The binder covered a mostly helical surface of the flagellar export chaperone FliS from Oscillospiraceae, where nonpolar side chains lay among polar and charged ones. The structures and binding effects described here were all computed, and none was measured.

Target sequence: MADNNNLIMQYQEQSILTMSRGELLVKLYDELLKSLRYASILFGQEQMEGAKKYTAKAKDIVNYLFAILDDRYSISASLKQIYSRILGQIIKANVSGDPAVLNEVISAVQELRTAWATAEKATRMQNGAGGKQQAAL

Starting minibinder, 89 residues: DEESLADELLYEIAEMLEARKDPKVRKEIARNKPYYRKWLKERKKELEKALKKEESFTGKVSLISLIILVIVLLLLLEEIEKEVKEEEQ

Predicted complex (target, then binder):
């Protein structure tokens, strides 16, 4: 009984901590998505040098997303796998110049962005522009 | 199917945020949702099990997105219950 309650509280604290970074996370996903889309367009135009500037920006954002993950949480291991795949596909796109390599990555980033944006909206409306994010625990 | 569940969860989040604005509705949510909270926690556990078994990139992304939405609903429900208890003091 007590062990189940402790586990549930641990999940909820993990989720709250993840969502407490919601505004930053959504902005990072927006910049990542924009960078991937620009790179895809420039690869399709065979402008390899221009595309690589945007894939470099995308790689920096994904590396930061890696760095802010807390590996104690249940979805963190799977998110690391997703971020690793995104990095791999960026490298593959840089070698091949093929914008299609980025398609699944762009779709994934969009889907995750929608979920995080929903979480940020729920927290913001609840907090009235930030009140709840100041709760220490 | 996962797309149908995502739409349902998004709809329920939107409904809960709107209903939360009214103290009478907040009390109804807090009183009538112990079964719903249990269902959400069971759903989250099932999704986490599916995520561990999922091998495809697209499937992992969809399952993570669903888990995030379930966590949002659990957070909102907990906050509504907390607000109702504070109003009764």
């Amino acid at each position: 009984m007590a062990d189940n309650n402790n586990l549930i509280m641990q999940y909820q604290e993990q989720s709250i901590l993840t969502m407490s970074r919601g505004e930053l996370l959504v902005k990072l996903y927006d910049e990542l998505l924009k960078s991937l889309r620009y790179a895809s367009i420039l690869f399709g135009q065979e402008q390899m040098e221009g595309a690589k500037k945007y894939t470099a920006k995308a790689k920096d954002i994904v590396n930061y997303l890696f760095a802010i993950l807390d590996d104690r949480y249940s979805i963190s291991a799977s998110l690391k796998q997703i971020y690793s795949r995104i990095l791999g596909q960026i490298i593959k796109a840089n070698v091949s110049g093929d914008p299609a390599v980025l398609n699944e990555v762009i779709s994934a980033v969009q889907e995750l962005r929608t979920a995080w944006a929903t979480a940020e909206k729920a927290t913001r409306m609840q907090n009235g522009a930030g009140g709840k994010q100041q709760a220490a625990l | 199917d996962e797309e149908s569940l995502a739409d349902e969860l998004l709809y329920e989040i939107a409904e809960m945020l709107e209903a939360r604005k009214d103290p009478k509705v907040r009390k109804e949510i807090a009183r009538n949702k112990p079964y719903y909270r249990k269902w959400l926690k069971e759903r989250k556990k099932e999704l986490e099990k599916a995520l561990k078994k999922e091998e495809s990139f697209t499937g992992k992304v969809s399952l993570i997105s669903l888990i995030i939405l379930v966590i949002v609903l659990l957070l909102l429900l907990e906050e509504i219950e907390k607000e109702v208890k504070e109003e009764e003091q």

The binder's third helix supplied most of the starting interface, running from Phe57, against target Ile82 and Arg85, to Glu79, against target Gln126. Its first helix lay along target Thr118, Met125 and Gln126, and its second reached target Ser74 and Ser78. Every swap was made in the binder, and each design was compared with the parent sequence, meaning the best one found up to that point.

For the design with F57Y and K60R, predicted binding affinity declined. In the parent sequence, Phe57 had rested against target Ile82, Arg85, Glu104 and Ala108, while binder Lys60 had hydrogen-bonded to target Gln81 and leaned on Ile82. The design could not be placed reliably on the target, so its new contacts were unknown. A tyrosine hydroxyl may have been costly to bury, but its effect could not be separated from that of the bulkier arginine. Neither swap was kept.

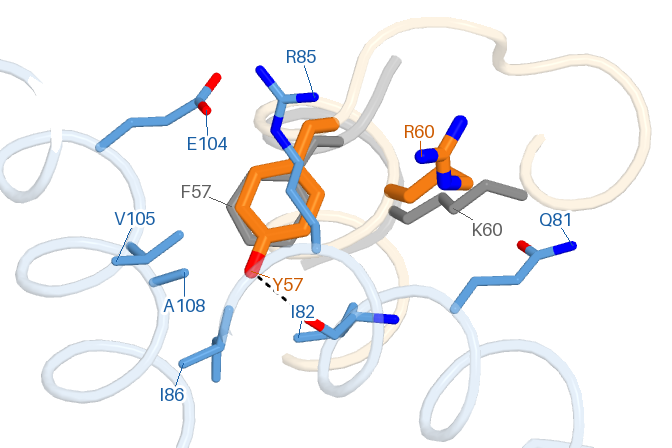
F57Y and K60R near target Gln81, Ile82, Arg85, Glu104 and Ala108, with old side chains in gray, new ones in orange and target residues in blue. Here and below, any dashes link polar atoms that lie close in one sampled model; the text follows the consensus of the predictions, so the two can differ.

The entry for L10Y, I64D and L75N was a large predicted regression from the parent sequence. Binder Ile64 had sat among target Ser78, Leu79, Ile82 and Leu112, binder Leu10 had met target Thr118, and binder Leu75 had grazed target Gln126. No dependable binding geometry emerged. Aspartate in the largely nonpolar site at position 64 was a plausible cause, since a carboxylate gives up water at a high price, although the other swaps may have contributed. The design was dropped.

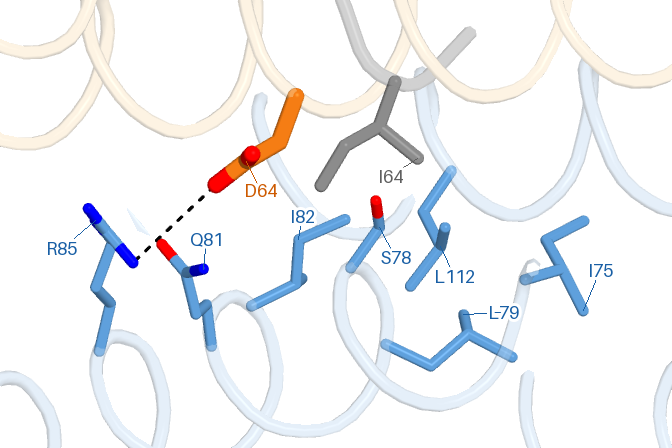
I64D among target Ile75, Ser78, Leu79, Ile82 and Leu112.

With K41Y, S62Y and I67L, modelled binding went down. Binder Ser62 had hydrogen-bonded to target Glu111, whereas the tyrosine only lay against it. Binder Leu67 preserved the contact with target Ile75, and binder position 41 had no lasting contact in either form. The binder also shifted, bringing its Ile71 onto target Ile75 and its Leu76 onto target Thr123. The added packing may have failed to repay the lost hydrogen bond, and the parent sequence stood.

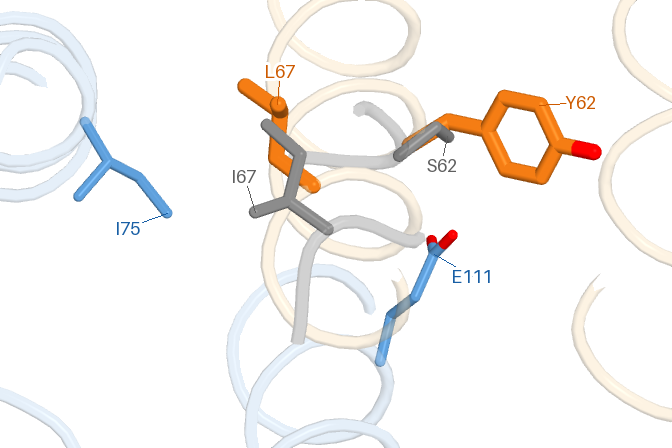
I67L and S62Y with target Ile75 and Glu111.

Carrying I13S and F57R, the binder was predicted to interact far more weakly than the parent sequence. Binder Ile13 had covered target Thr118, and the ring of binder Phe57 had occupied the patch around target Ile82 and Ala108. The new arrangement was too uncertain to read. Serine offered less nonpolar surface, and arginine would have brought a positive charge near target Arg85, so either could have done harm. Both were discarded.

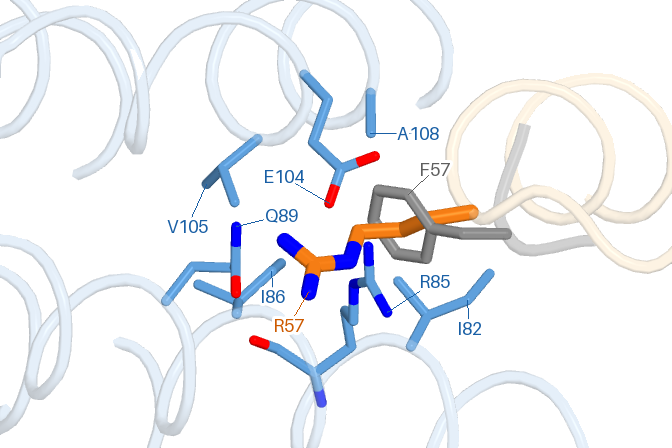
F57R, overlaid on the parent's pose, near target Ile82, Arg85, Glu104 and Ala108.

The computed binding change for R31K with S65A was an increase. Binder position 31 made no persistent target contact as either residue. Binder Ser65 had pressed against target Glu111, while alanine lightly brushed target Glu111, Leu112 and Ala115. Removing a hydroxyl may have eased a close, partly nonpolar fit, and alanine also favors helices, but the swaps were not tested apart. Both entered the parent sequence.

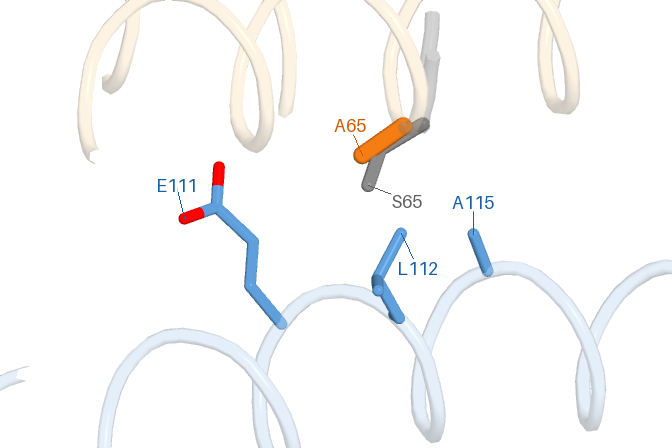
S65A facing target Glu111, Leu112 and Ala115.

Predicted affinity for L17E with I67K showed a steep decline from the parent sequence. Binder Leu17 had lain on target Ala122 and Met125, and binder Ile67 on target Ile75. The design found no trustworthy placement. Each swap put a charge where a hydrocarbon side chain had met nonpolar partners, which probably undermined the packing of one helix or both. They were not carried forward.

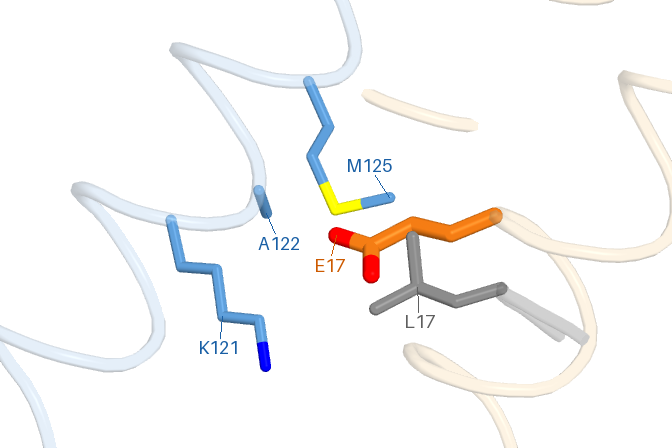
L17E beside target Lys121, Ala122 and Met125.

For the design with L10Y, V61I and I64A, expected affinity fell sharply. Binder Val61 had fitted among target Ile82, Ala108, Glu111 and Leu112, sharing target Ile82 and Leu112 with binder Ile64, while binder Leu10 had touched target Thr118. Without a reliable complex, the cause could only be inferred. Alanine may have left a cavity, or the larger residues at positions 10 and 61 may have crowded their sites. The parent sequence was retained.

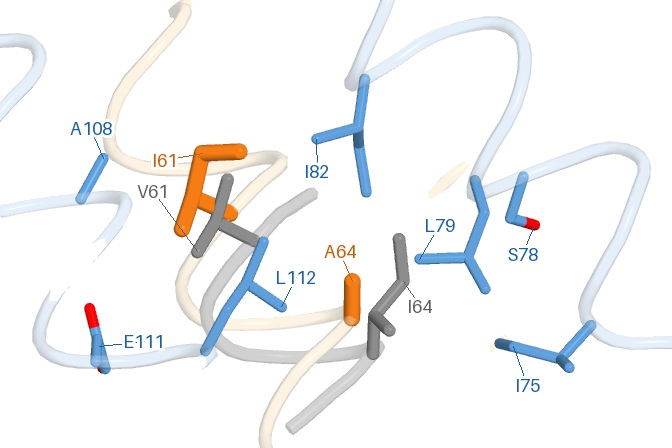
V61I and I64A with target Leu79, Ile82, Ala108, Glu111 and Leu112.

The entry for L69A with L75I showed essentially no predicted change from the parent sequence. Binder position 69 lost its packing against target Ala115 and Thr118, and position 75 lost a faint touch on target Thr123. Binder Leu10 also came away from target Thr118. These contacts appeared dispensable in this setting, but the swaps brought no advantage and were left behind.

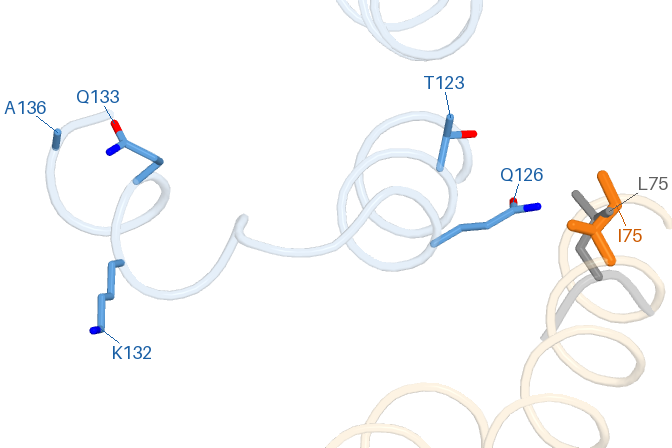
L75I with target Thr123, Gln126, Lys132, Gln133 and Ala136.

With E15S and L66I, predicted binding went up. Neither binder position held a steady contact with the target before or after. Elsewhere, binder Leu10 gained target Thr114 and binder Leu17 gained target Lys121. The first helix may have settled differently, though direct contacts did not explain the gain or identify the swap responsible. This design became the parent sequence.

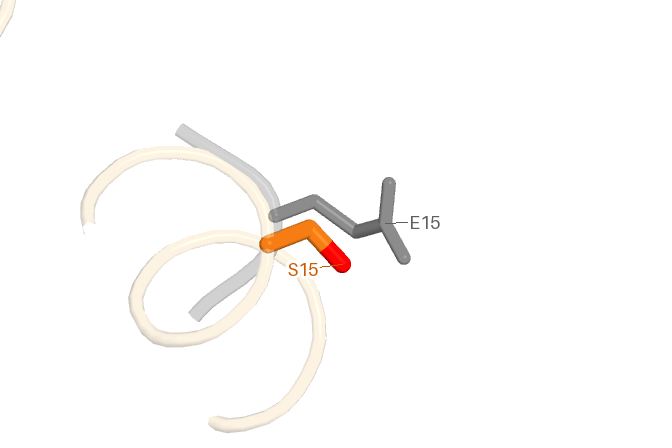
E15S, with no target residue close enough to be drawn.

Carrying F57H and I67S, the binder formed a modelled interaction far weaker than that of the parent sequence. The swaps replaced the phenyl ring that had met target Ile82, Arg85, Glu104 and Ala108, and the isoleucine that had met target Ile75. Where the new side chains lay remained unresolved. Both were smaller and more polar, suggesting a loss of hydrophobic burial, and neither was adopted.

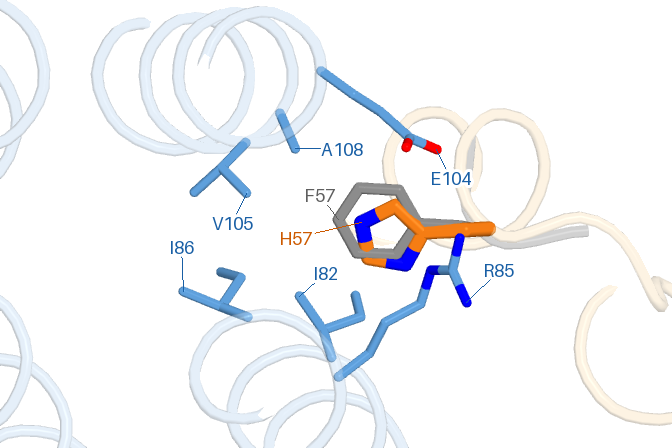
F57H near target Ile82, Arg85, Glu104 and Ala108.

The computed binding change for L17F with E79A was negligible. Binder Phe17 kept the leucine's contacts with target Lys121 and Ala122 and added Met125. Binder Ala79 still reached target Gln126, and binder Val72 picked up target Thr118. Position 17 thus seemed to have room for a ring, and the charge at position 79 seemed inessential, unless opposing effects had cancelled. The parent sequence stayed as it was.

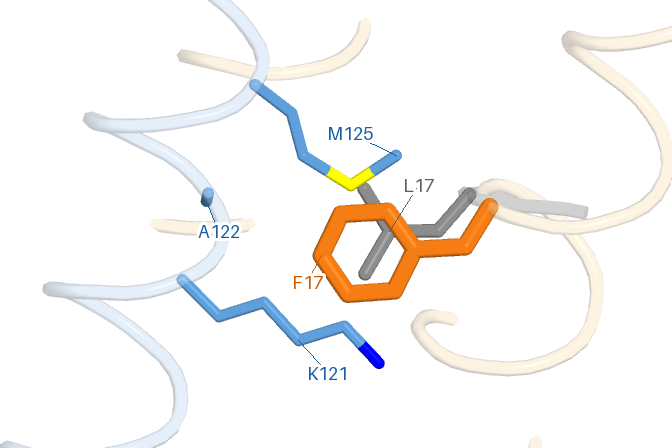
L17F beside target Lys121, Ala122 and Met125.

Predicted affinity for K60R, A65I and E86F marked a decline from the parent sequence. Binder Arg60 kept the hydrogen bond to target Gln81 and also packed against it, while binder position 86 stayed clear of the interface. Binder Ile65 pressed on target Glu111, Leu112 and Ala115, which alanine had only skimmed. Binder Phe57 gained target Val105, but binder Leu10, Leu17 and Val61 lost target Thr114, Lys121 and Glu111, respectively. Isoleucine may have acted as a wedge, although K60R had now appeared in two poorer designs and could not be cleared. The swaps were set aside.

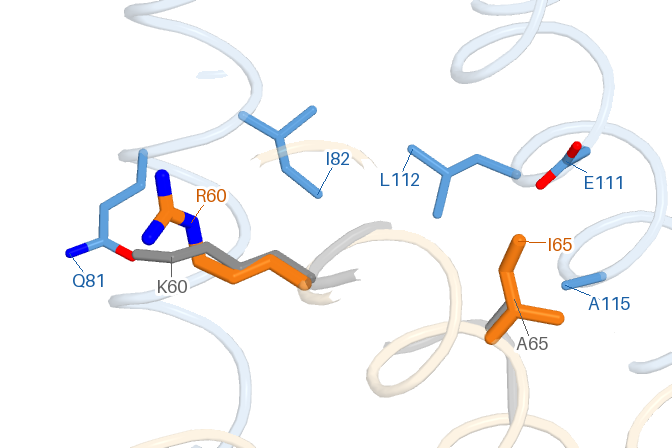
A65I and K60R with target Gln81, Ile82, Glu111, Leu112 and Ala115.

For the design with F57W and V61R, predicted affinity dropped heavily. Binder Phe57 and Val61 had jointly covered target Ile82 and Ala108, and the design yielded no convincing docked structure. Tryptophan may have been too large, and arginine would have had to fit a long, charged chain into a valine's space beside target Leu112. The nearby target Glu111 evidently offered no rescue. Neither swap was retained.

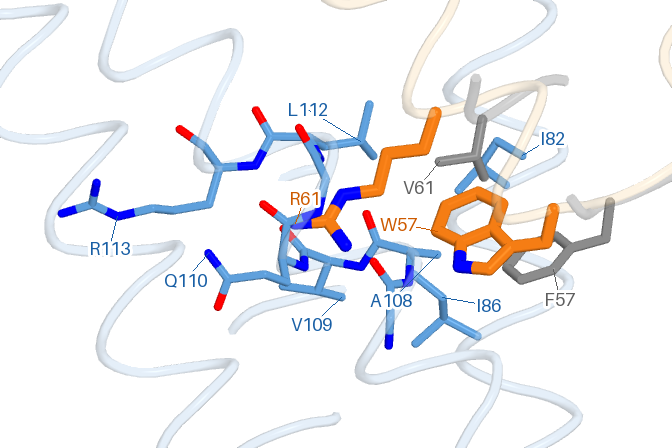
F57W and V61R, overlaid on the parent's pose, near target Ile82, Ala108, Glu111 and Leu112.

The entry for R20K with L76M was a predicted regression from the parent sequence. Binder Arg20 had made glancing contact with target Ala122, Met125 and Gln126, whereas lysine settled on target Met125. Binder Met76 met target Ala122 just as leucine had. The contacts did not account for the decline, and the design was not taken further.

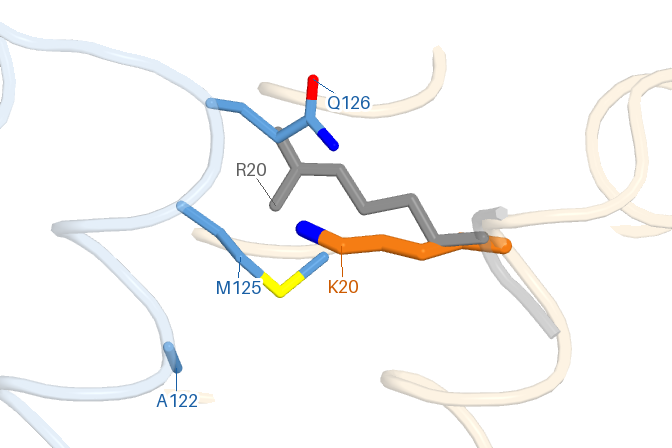
R20K near target Ala122, Met125 and Gln126.

With L17M, P23K and I71Q, modelled binding rose. Binder Met17 held target Lys121 and Ala122 and extended to Met125, while binder Gln71 reached target Leu137 from a position that had lacked a stable contact. Binder position 23 remained off the interface, though replacing proline may have steadied the second helix. Phenylalanine at position 17 had also reached target Met125 in a design that gained nothing, so that contact alone was a doubtful explanation. All three swaps passed into the parent sequence.

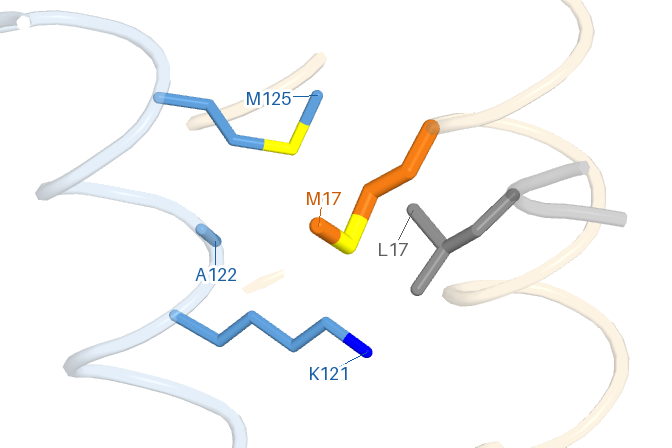
L17M beside target Lys121, Ala122 and Met125.

Carrying E12M, L47N and V72A, the binder was predicted to interact more strongly than the parent sequence. Binder Ala72 sat against target Ala119 as valine had, and binder positions 12 and 47 had no regular target contact before or after. Alanine facing alanine may have let the helices fit more comfortably, but the unchanged contacts left the cause open. The swaps were kept together.

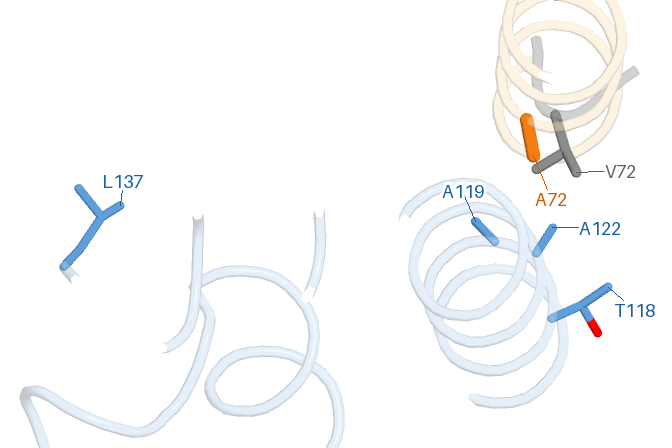
V72A with target Thr118, Ala119, Ala122 and Leu137.

That design was the best overall, with far better predicted binding than the start and a confidently modelled interface. It carried E12M, E15S, L17M, P23K, R31K, L47N, S65A, L66I, I71Q and V72A.

Final sequence: DEESLADELLYMIASMMEARKDKKVRKEIAKNKPYYRKWLKERKKENEKALKKEESFTGKVSLIAIIILVQALLLLLEEIEKEVKEEEQ

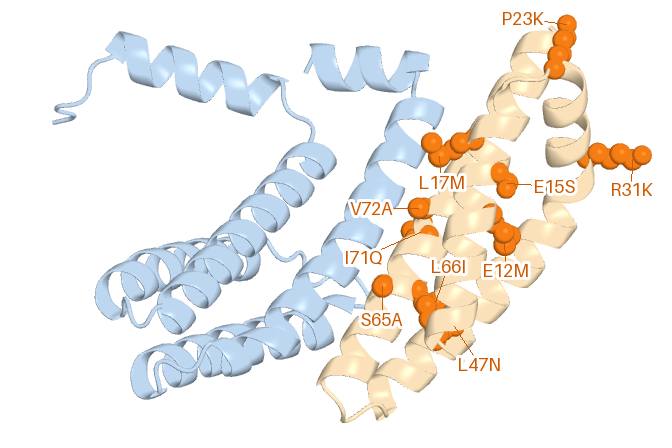
The whole final complex, with the target in pale blue, the binder in pale orange and side chains that differ from the start as orange spheres.

Taken together, the predictions favored a binder that kept a nonpolar stripe along its third helix. That meant Phe57 against target Ile82, Arg85 and Ala108, Val61 and Ile64 around target Leu112, and Ile67 and Ile68 on target Ile75. Hydrogen bonds from binder Glu48, Lys60 and Ser62 to target Ser74, Gln81 and Glu111, respectively, bordered the stripe, although binder Glu48 and Ile68 were never varied. On the first helix, the favored designs kept aliphatic Leu10 and Ile13 on target Thr118 and a hydrophobic residue at position 17 against target Lys121 and Ala122. Alanine suited binder positions 65 and 72, which lay near alanines of the target.

The predictions disfavored designs with a charge at binder position 17, 57, 61, 64 or 67, any tested replacement of Phe57, a shortened Ile64, or extra bulk at position 62 or 65. Because swaps always came in groups, each preference remained an inference. Added contacts did not reliably improve predicted binding, and every gain came with the central nonpolar stripe left intact.